# Binder design against 6-carboxy-5,6,7,8-tetrahydropterin synthase

The site on this bacterial 6-carboxy-5,6,7,8-tetrahydropterin synthase posed a problem of mixed chemistry. A methionine on a strand and a phenylalanine on a loop lay among charged side chains, amides and backbone groups. A binder had to cover the greasy surface while giving polar groups partners in place of the water it displaced.

Target sequence: MFTVTVRDRIMVAHSLAGEEFGPAQRLHGATYVVEAAFRGKSLDPSGVLVDIAKATSELRAVLADLDFQNLDELPAFTGRNRTTEAVAEVIGDELAARVGEGVLGNGVTSVAVTLRESDVAWVTYEAPRVLTEP

Starting minibinder, 79 residues: GRNRAVEYARDQLREKARADPTLKGLRLAFASAVEYLMEQGVVTQEQGEALFFAFFKLRKKLPVGELHDVLMDKLAAFQ

This is the structural model for those sequences.
Amino acid sequence: MFTVTVRDRIMVAHSLAGEEFGPAQRLHGATYVVEAAFRGKSLDPSGVLVDIAKATSELRAVLADLDFQNLDELPAFTGRNRTTEAVAEVIGDELAARVGEGVLGNGVTSVAVTLRESDVAWVTYEAPRVLTEP
Amino acid sequence: GRNRAVEYARDQLREKARADPTLKGLRLAFASAVEYLMEQGVVTQEQGEALFFAFFKLRKKLPVGELHDVLMDKLAAFQ
Repeated sequence: MFTVTVRDRIMVAHSLAGEEFGPAQRLHGATYVVEAAFRGKSLDPSGVLVDIAKATSELRAVLADLDFQNLDELPAFTGRNRTTEAVAEVIGDELAARVGEGVLGNGVTSVAVTLRESDVAWVTYEAPRVLTEP
Repeated sequence: GRNRAVEYARDQLREKARADPTLKGLRLAFASAVEYLMEQGVVTQEQGEALFFAFFKLRKKLPVGELHDVLMDKLAAFQ
């Protein structure tokens, strides 16, 4: 099993519903370092799981829908609290759809997304596995 | 220098906002200006977050032309 990880960043505005969130209940800015880990067992004839330049551009394409936006206003988050877990799920599901469409080649079968708001804690979402026939 | 970077960012904000005078155009132009100043080390990550918060707060209060002028002034504060 191989894993190829690419990293990017988004800056968003959001608010978090619930008294337990205190000041974060008010609209505020947040920065997430986003790592997309593409996984698979099969390499192409050149010995590559995924083209890193392509993986990087696909991650940026998914993040462009979130970057510099107010998440409270985005349809992707309707009915959901805009927690780090929710953001990771939205990104991971979009990337998993692209994996399933073959945009990242035939060797990649799954993706996990890690969002880091700090150096001491982060969230990883493992998107549902896309199965391919051997 | 710092002053040249801020003047460049403000000039780019002015040009891009003129090219697309909608609220979306202003958001994208402002986002680019802030990102440039962060890359230049003029604006910290925390300051960039505060600037984007201000954009989303003020766009509900101001017509797009007035918002543009306020955002230009906010960038000038980093000179």

All structures and changes in binding described here were computed, and none was measured. The binder faced the target with its second and third helices. Each trial mutated the best design so far, called the parent sequence, and was compared with it.

## Trial 1: Ala31 to Ile, Gly48 to Phe, Arg59 to Tyr

Changing Ala31 to Ile, Gly48 to Phe and Arg59 to Tyr seemed to do little to predicted binding. Ile31 still touched target Phe68, Phe48 reached target Met11 and Phe68, and Tyr59 replaced a salt bridge to target Glu73 with hydrogen bonds to that residue and target Asn70. Binder Arg27, Met38 and Gln45 lost packing, so gains and losses may have cancelled. The parent sequence was kept.

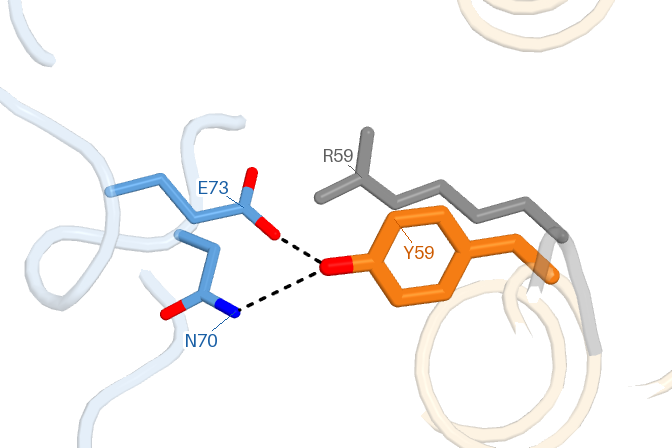
Arg59 to Tyr beside target Asn70 and Glu73, with the old side chain gray, the new one orange and target residues blue. Only one of the repeated predictions is pictured each time, with dashes for its possible hydrogen bonds; the discussion ignores those that don't recur across predictions.

## Trial 2: Met38 to Val, Gly48 to Tyr, Phe53 to Lys

Met38 to Val, Gly48 to Tyr and Phe53 to Lys made the design a worse predicted binder, and were discarded. In the parent sequence, Met38 lay against target Met11, Gly48 grazed it, and Phe53 covered target Leu27. The variant could not be placed reliably, so lost hydrophobic cover was only a possible explanation.

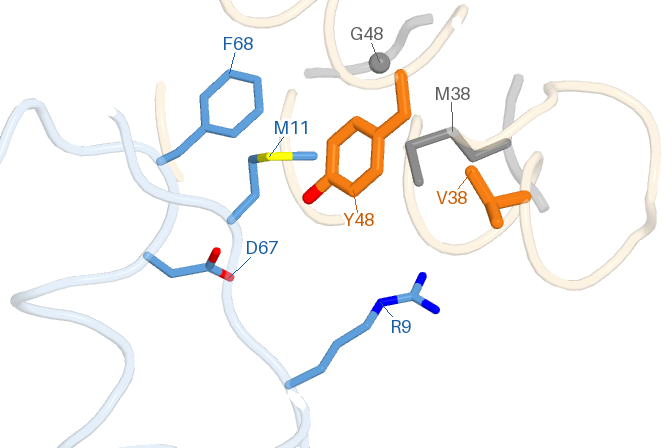
Gly48 to Tyr and Met38 to Val, with target Arg9, Met11, Asp67 and Phe68.

## Trial 3: Arg27 to Met, Gly48 to Leu, Arg59 to Lys

With Arg27 to Met, Gly48 to Leu and Arg59 to Lys, the binder was predicted to hold the target more loosely. Arg27, on helix 2, had donated a hydrogen bond to the backbone of target Phe68, which a methionine side chain cannot do. No dependable bound structure emerged to show which mutation mattered, and none was kept.

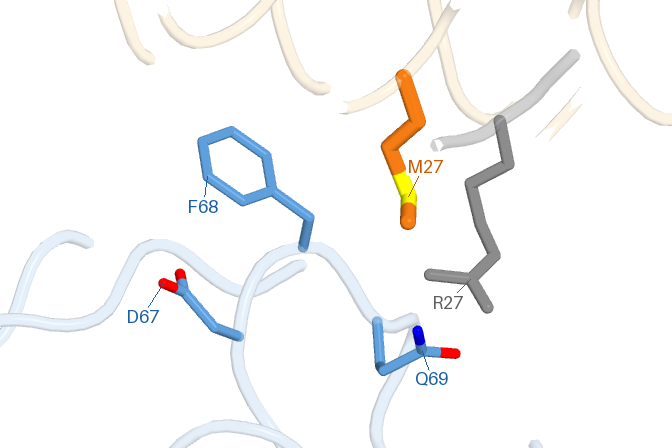
Arg27 to Met, with target Asp67, Phe68 and Gln69.

## Trial 4: Arg27 to Asp, Met38 to Val, Phe56 to Gln

Placed in the parent sequence, Arg27 to Asp, Met38 to Val and Phe56 to Gln appeared unfavorable to computed binding. Arg27 and Phe56 had both engaged the target loop around Phe68 and Gln69, while Met38 touched target Met11. Aspartate might suit that acidic loop poorly, but the variant's placement was too uncertain to tell. The parent sequence stood.

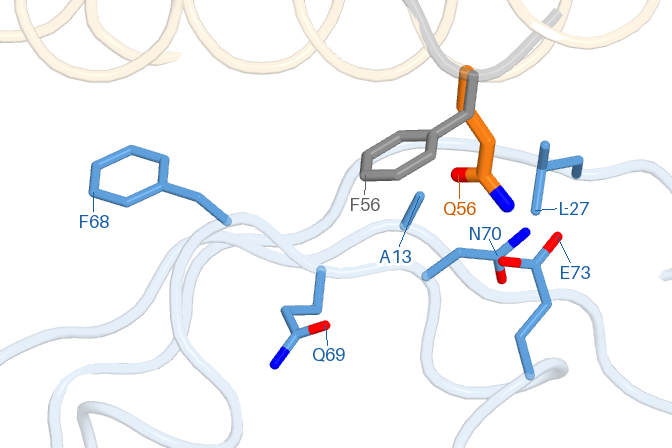
Phe56 to Gln, laid onto the parent's pose, with target Ala13, Phe68, Gln69 and Asn70.

## Trial 5: Phe52 to Ile

The Phe52 to Ile mutation seemed to help predicted binding greatly. On helix 3, phenylalanine had spanned target Met11 and Phe68. Isoleucine kept both and also reached Val12 and Ala13 on the target strand, while binder Phe30 came against target Phe68. The smaller, beta-branched side chain probably let the helices seat more closely. This variant became the parent sequence.

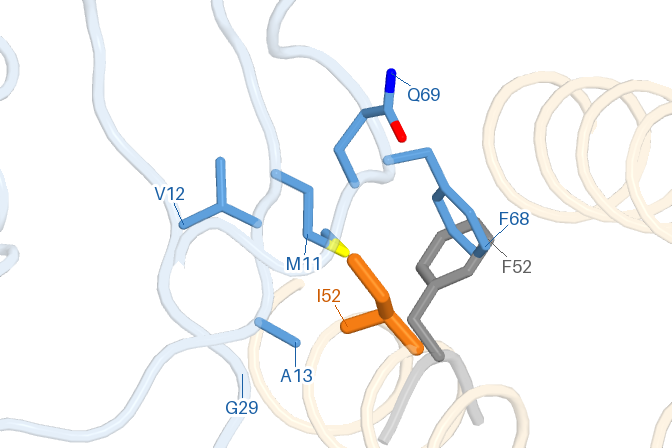
Phe52 to Ile, with target Met11, Val12, Ala13 and Phe68.

## Trial 6: Phe30 to Gln, Ile52 to Leu, Phe55 to Tyr

Phe30 to Gln, Ile52 to Leu and Phe55 to Tyr made modelled binding far worse, and were dropped. Leu52 met the same residues as isoleucine, and both Gln30 and Tyr55 touched target Phe68. Binder Arg27 switched backbone partners, and binder Glu49 lost target Ala30. These shifts hardly explained so large a loss, though added polarity around the target's ring may have contributed.

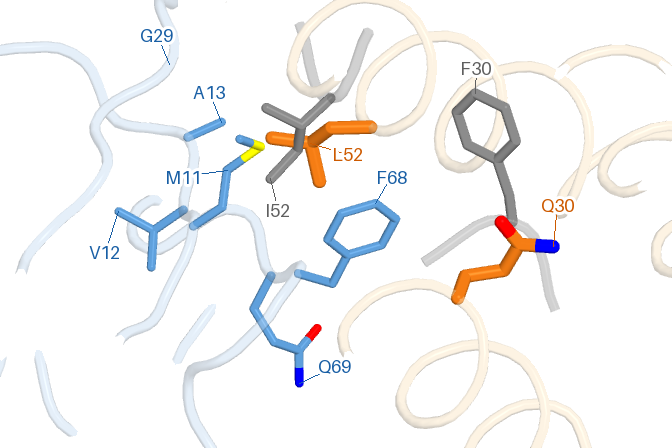
Ile52 to Leu and Phe30 to Gln, with target Met11, Val12, Ala13 and Phe68.

## Trial 7: Ala31 to Leu, Gly48 to Tyr, Ile52 to Tyr

Once Ala31 to Leu, Gly48 to Tyr and Ile52 to Tyr were introduced, predicted binding was far looser. All three enlarged residues facing target Met11 or Phe68. Crowding was a plausible cause, but there was no trustworthy model of the complex to confirm it. The parent sequence was retained.

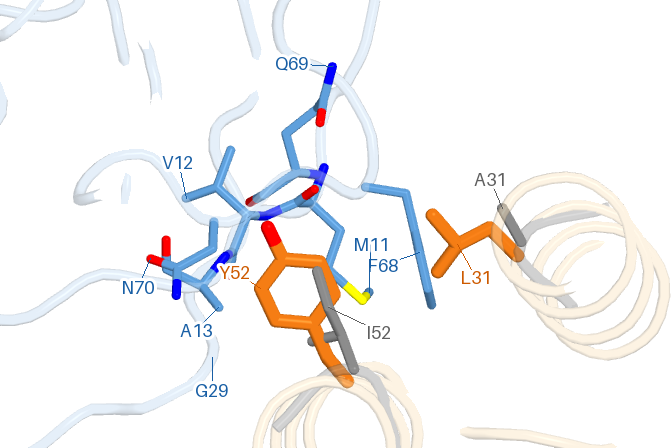
Ile52 to Tyr and Ala31 to Leu, laid onto the parent's pose, with target Met11, Ala13 and Phe68.

## Trial 8: Glu35 to Lys

Glu35 to Lys appeared inconsequential for predicted binding. In this parent sequence, the helix 2 glutamate had no steady partner. Lysine formed a salt bridge with target Asp67 but also approached the positive charge of target Arg60, so attraction and repulsion may have balanced. Glutamate stayed.

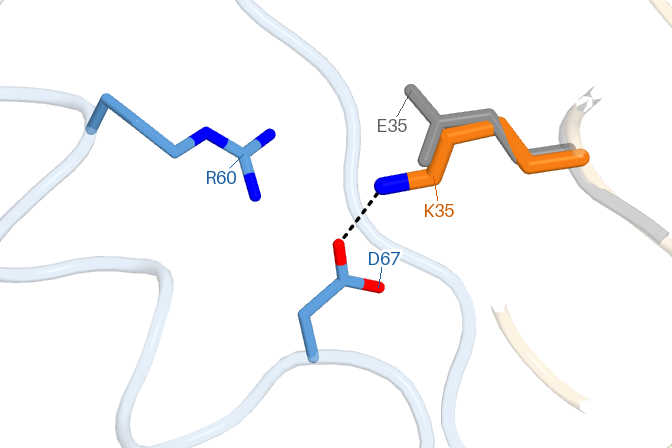
Glu35 to Lys, with target Arg60 and Asp67.

## Trial 9: Val34 to Trp, Met38 to Glu, Phe56 to Asn

Changing Val34 to Trp, Met38 to Glu and Phe56 to Asn seemed to hurt computed binding badly. Position 34 moved from target Phe68 to Met11, and position 38 left target Met11 for a salt bridge with target Arg9. Asn56 only brushed the loop that phenylalanine had covered. The new polar contacts probably failed to repay the lost hydrophobic packing, and the set was discarded.

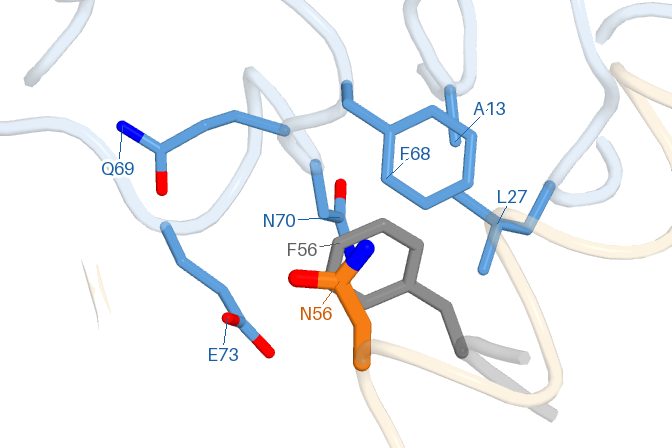
Phe56 to Asn, with target Ala13, Phe68, Gln69, Asn70 and Glu73.

## Trial 10: Phe53 to Val

Phe53 to Val made the design a better predicted binder. On helix 3, valine kept the contact with target Leu27 and added target His28, although binder Phe56 lost target Ala13. A compact hydrophobic group may fit this loop better than a projecting ring. Val53 joined Ile52 in the parent sequence.

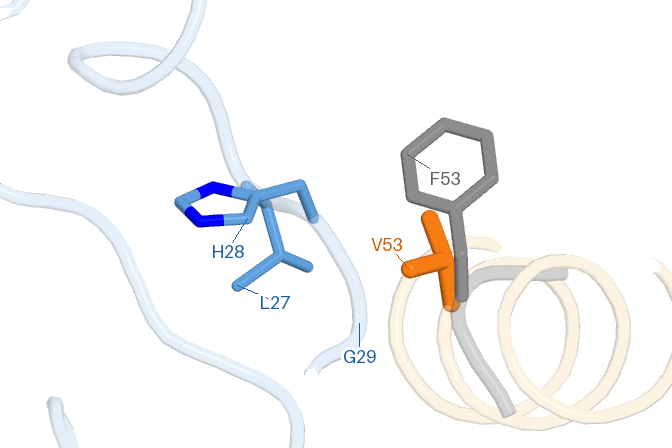
Phe53 to Val, with target Leu27, His28 and Gly29.

## Trial 11: Phe56 to Val

With Phe56 to Val in place, the binder was expected to bind about as before. Valine gave up target Phe68 and Gln69, kept Asn70 and gained Ala13. Binder Arg27 now leaned on target Phe68 and moved its hydrogen bonding from that residue's backbone to those of target Ala64 and Asp67, perhaps compensating for the missing ring. The parent sequence kept Phe56.

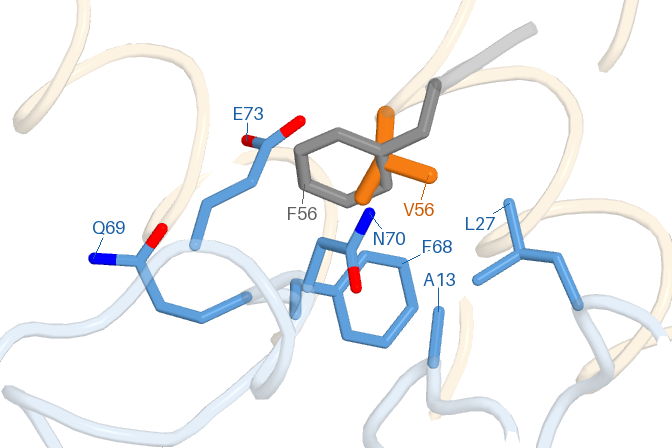
Phe56 to Val, with target Ala13, Phe68, Gln69 and Asn70.

## Trial 12: Ala31 to Leu

Ala31 to Leu appeared unfavorable to modelled binding and was not kept. Both side chains touched target Phe68, but with leucine, binder Val34 lost that ring and binder Glu35 approached the like charge of target Asp67. Leucine may have nudged helix 2 out of place. Since isoleucine was tolerated among the mutations of trial 1, shape or context probably mattered as well as size.

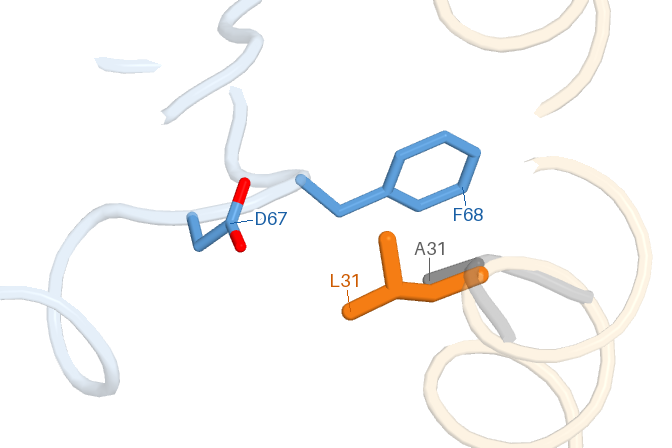
Ala31 to Leu, with target Asp67 and Phe68.

## Trial 13: Gly48 to Leu

The Gly48 to Leu mutation seemed to hurt predicted binding. Leucine rested on target Met11, which glycine had scarcely reached, but neighboring binder Glu49 lost its own contact there. That disturbance may have outweighed a salt bridge gained between binder Glu35 and target Arg9. Bulk alone was an incomplete explanation, as the neutral trial 1 included Phe48. Glycine remained.

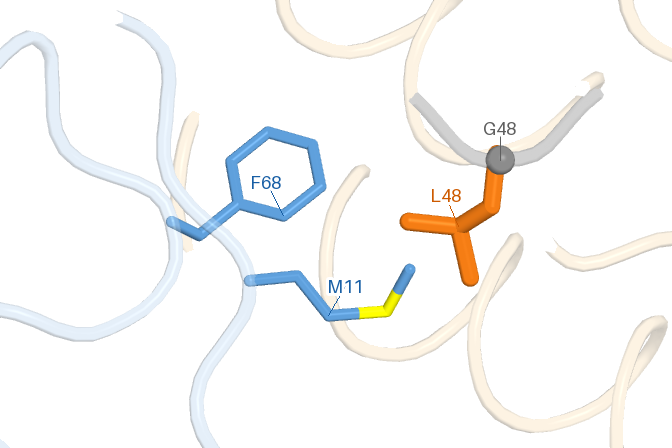
Gly48 to Leu, with target Met11 and Phe68.

## Trial 14: Glu35 to Gln

Glu35 to Gln made no appreciable difference to computed binding. Glutamate had only skimmed target Arg9, and glutamine found no lasting partner. As with lysine earlier, the charge here seemed to matter little. The parent sequence was unchanged.

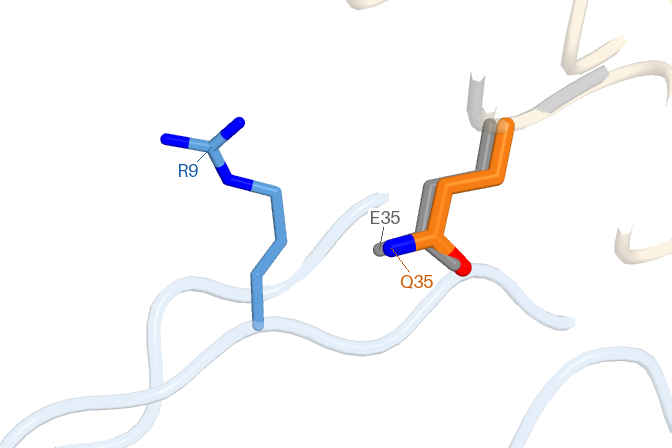
Glu35 to Gln, with target Arg9.

## Trial 15: Arg27 to Trp

With Arg27 to Trp, the binder was predicted to hold the target far more loosely. Tryptophan lay against target Phe68 but lost the hydrogen bond to its backbone and the contact with target Gln69. Binder Phe30 and Val34 also left target Phe68, and binder Ile52 left target Ala13. The rigid indole probably both removed a polar anchor and disrupted nearby packing. Arginine stayed.

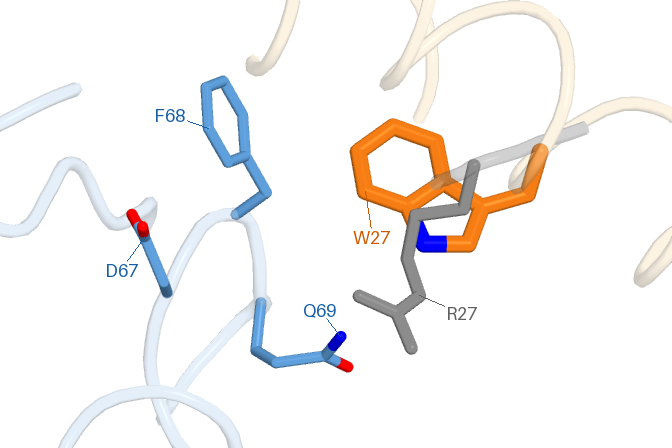
Arg27 to Trp, with target Asp67, Phe68 and Gln69.

## Trial 16: Arg27 to His, Ala31 to Gly, Val53 to Glu

Together, Arg27 to His, Ala31 to Gly and Val53 to Glu appeared unfavorable to predicted binding, and were dropped. His27 preserved the hydrogen bond to the backbone of target Phe68, but Gly31 nearly lost touch with that residue. Glu53 still met target Leu27 and His28. Glycine's flexibility in a helix, or a charge beside leucine, could have been costly, but neither was tested alone.

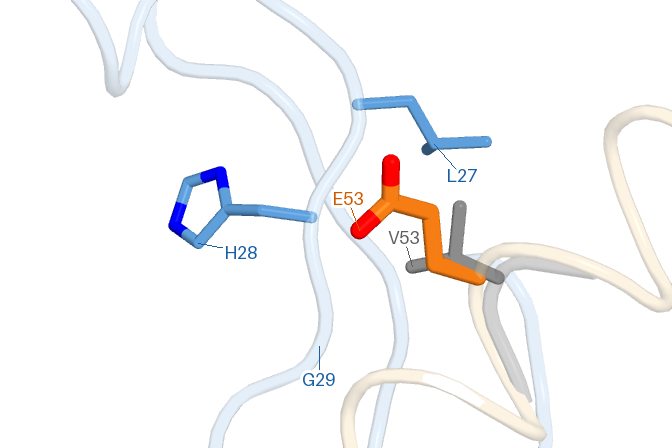
Val53 to Glu, with target Leu27, His28 and Gly29.

## Trial 17: Glu39 to Asp, Ile52 to Val, Phe56 to Val

Changing Glu39 to Asp, Ile52 to Val and Phe56 to Val seemed to help predicted binding, and all three were carried forward. On helix 2, Asp39 formed a salt bridge with target Arg9, where glutamate had lacked a stable partner. Val52 kept isoleucine's contacts, Val56 met target Ala13, Gln69 and Asn70, and binder Arg27 rearranged as in trial 11. Val56 alone had been neutral, so the gain presumably came from the other mutations or the combination.

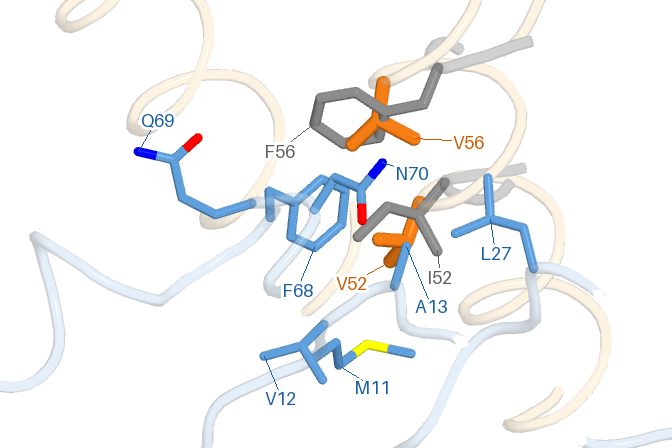
Ile52 to Val and Phe56 to Val, with target Met11, Ala13, Phe68, Gln69 and Asn70.

## The overall best design

The best design came from trial 17 and differed from the start by Glu39 to Asp, Phe52 to Val, Phe53 to Val and Phe56 to Val. It was predicted to bind far better than the start, with a confidently modelled interface.

Final sequence: GRNRAVEYARDQLREKARADPTLKGLRLAFASAVEYLMDQGVVTQEQGEALVVAFVKLRKKLPVGELHDVLMDKLAAFQ

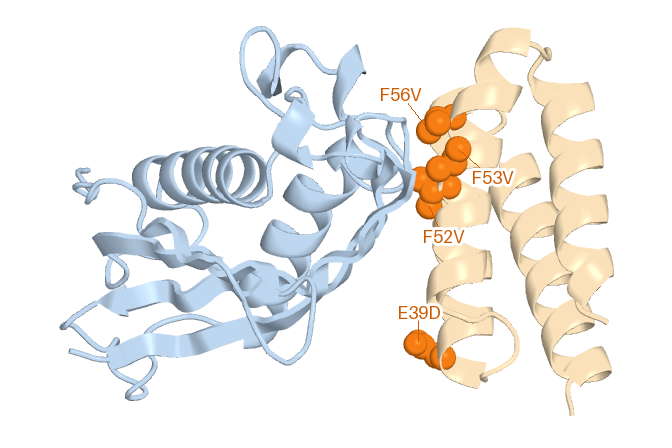
The final complex, with the target pale blue, the binder pale orange and side chains that differ from the start as orange spheres.

## What this target wanted from a binder

The predictions favored compact, beta-branched hydrophobic residues on helix 3: isoleucine or valine at 52, between target Met11 and Phe68, and valine at 53, beside target His28. Position 56 accepted phenylalanine or valine. Binder Phe30, Ala31, Val34 and Phe55 surrounded target Phe68, while binder Met38 covered target Met11.

Around this core, the predictions favored arginine at binder position 27, hydrogen bonded to the target's loop backbone. The best model also paired binder Glu49 with target Thr31, binder Asp39 with target Arg9, and binder Arg59 and Lys60 with target Glu73, although none of these was tested alone. Binder position 35 tolerated either charge or none.

The predictions disfavored tryptophan at 27, leucine at 31 or 48, and phenylalanine at 52 or 53. Combinations that put charged or amide side chains at 30, 38, 53 or 56 also fared worse, suggesting that those binder positions are best kept hydrophobic.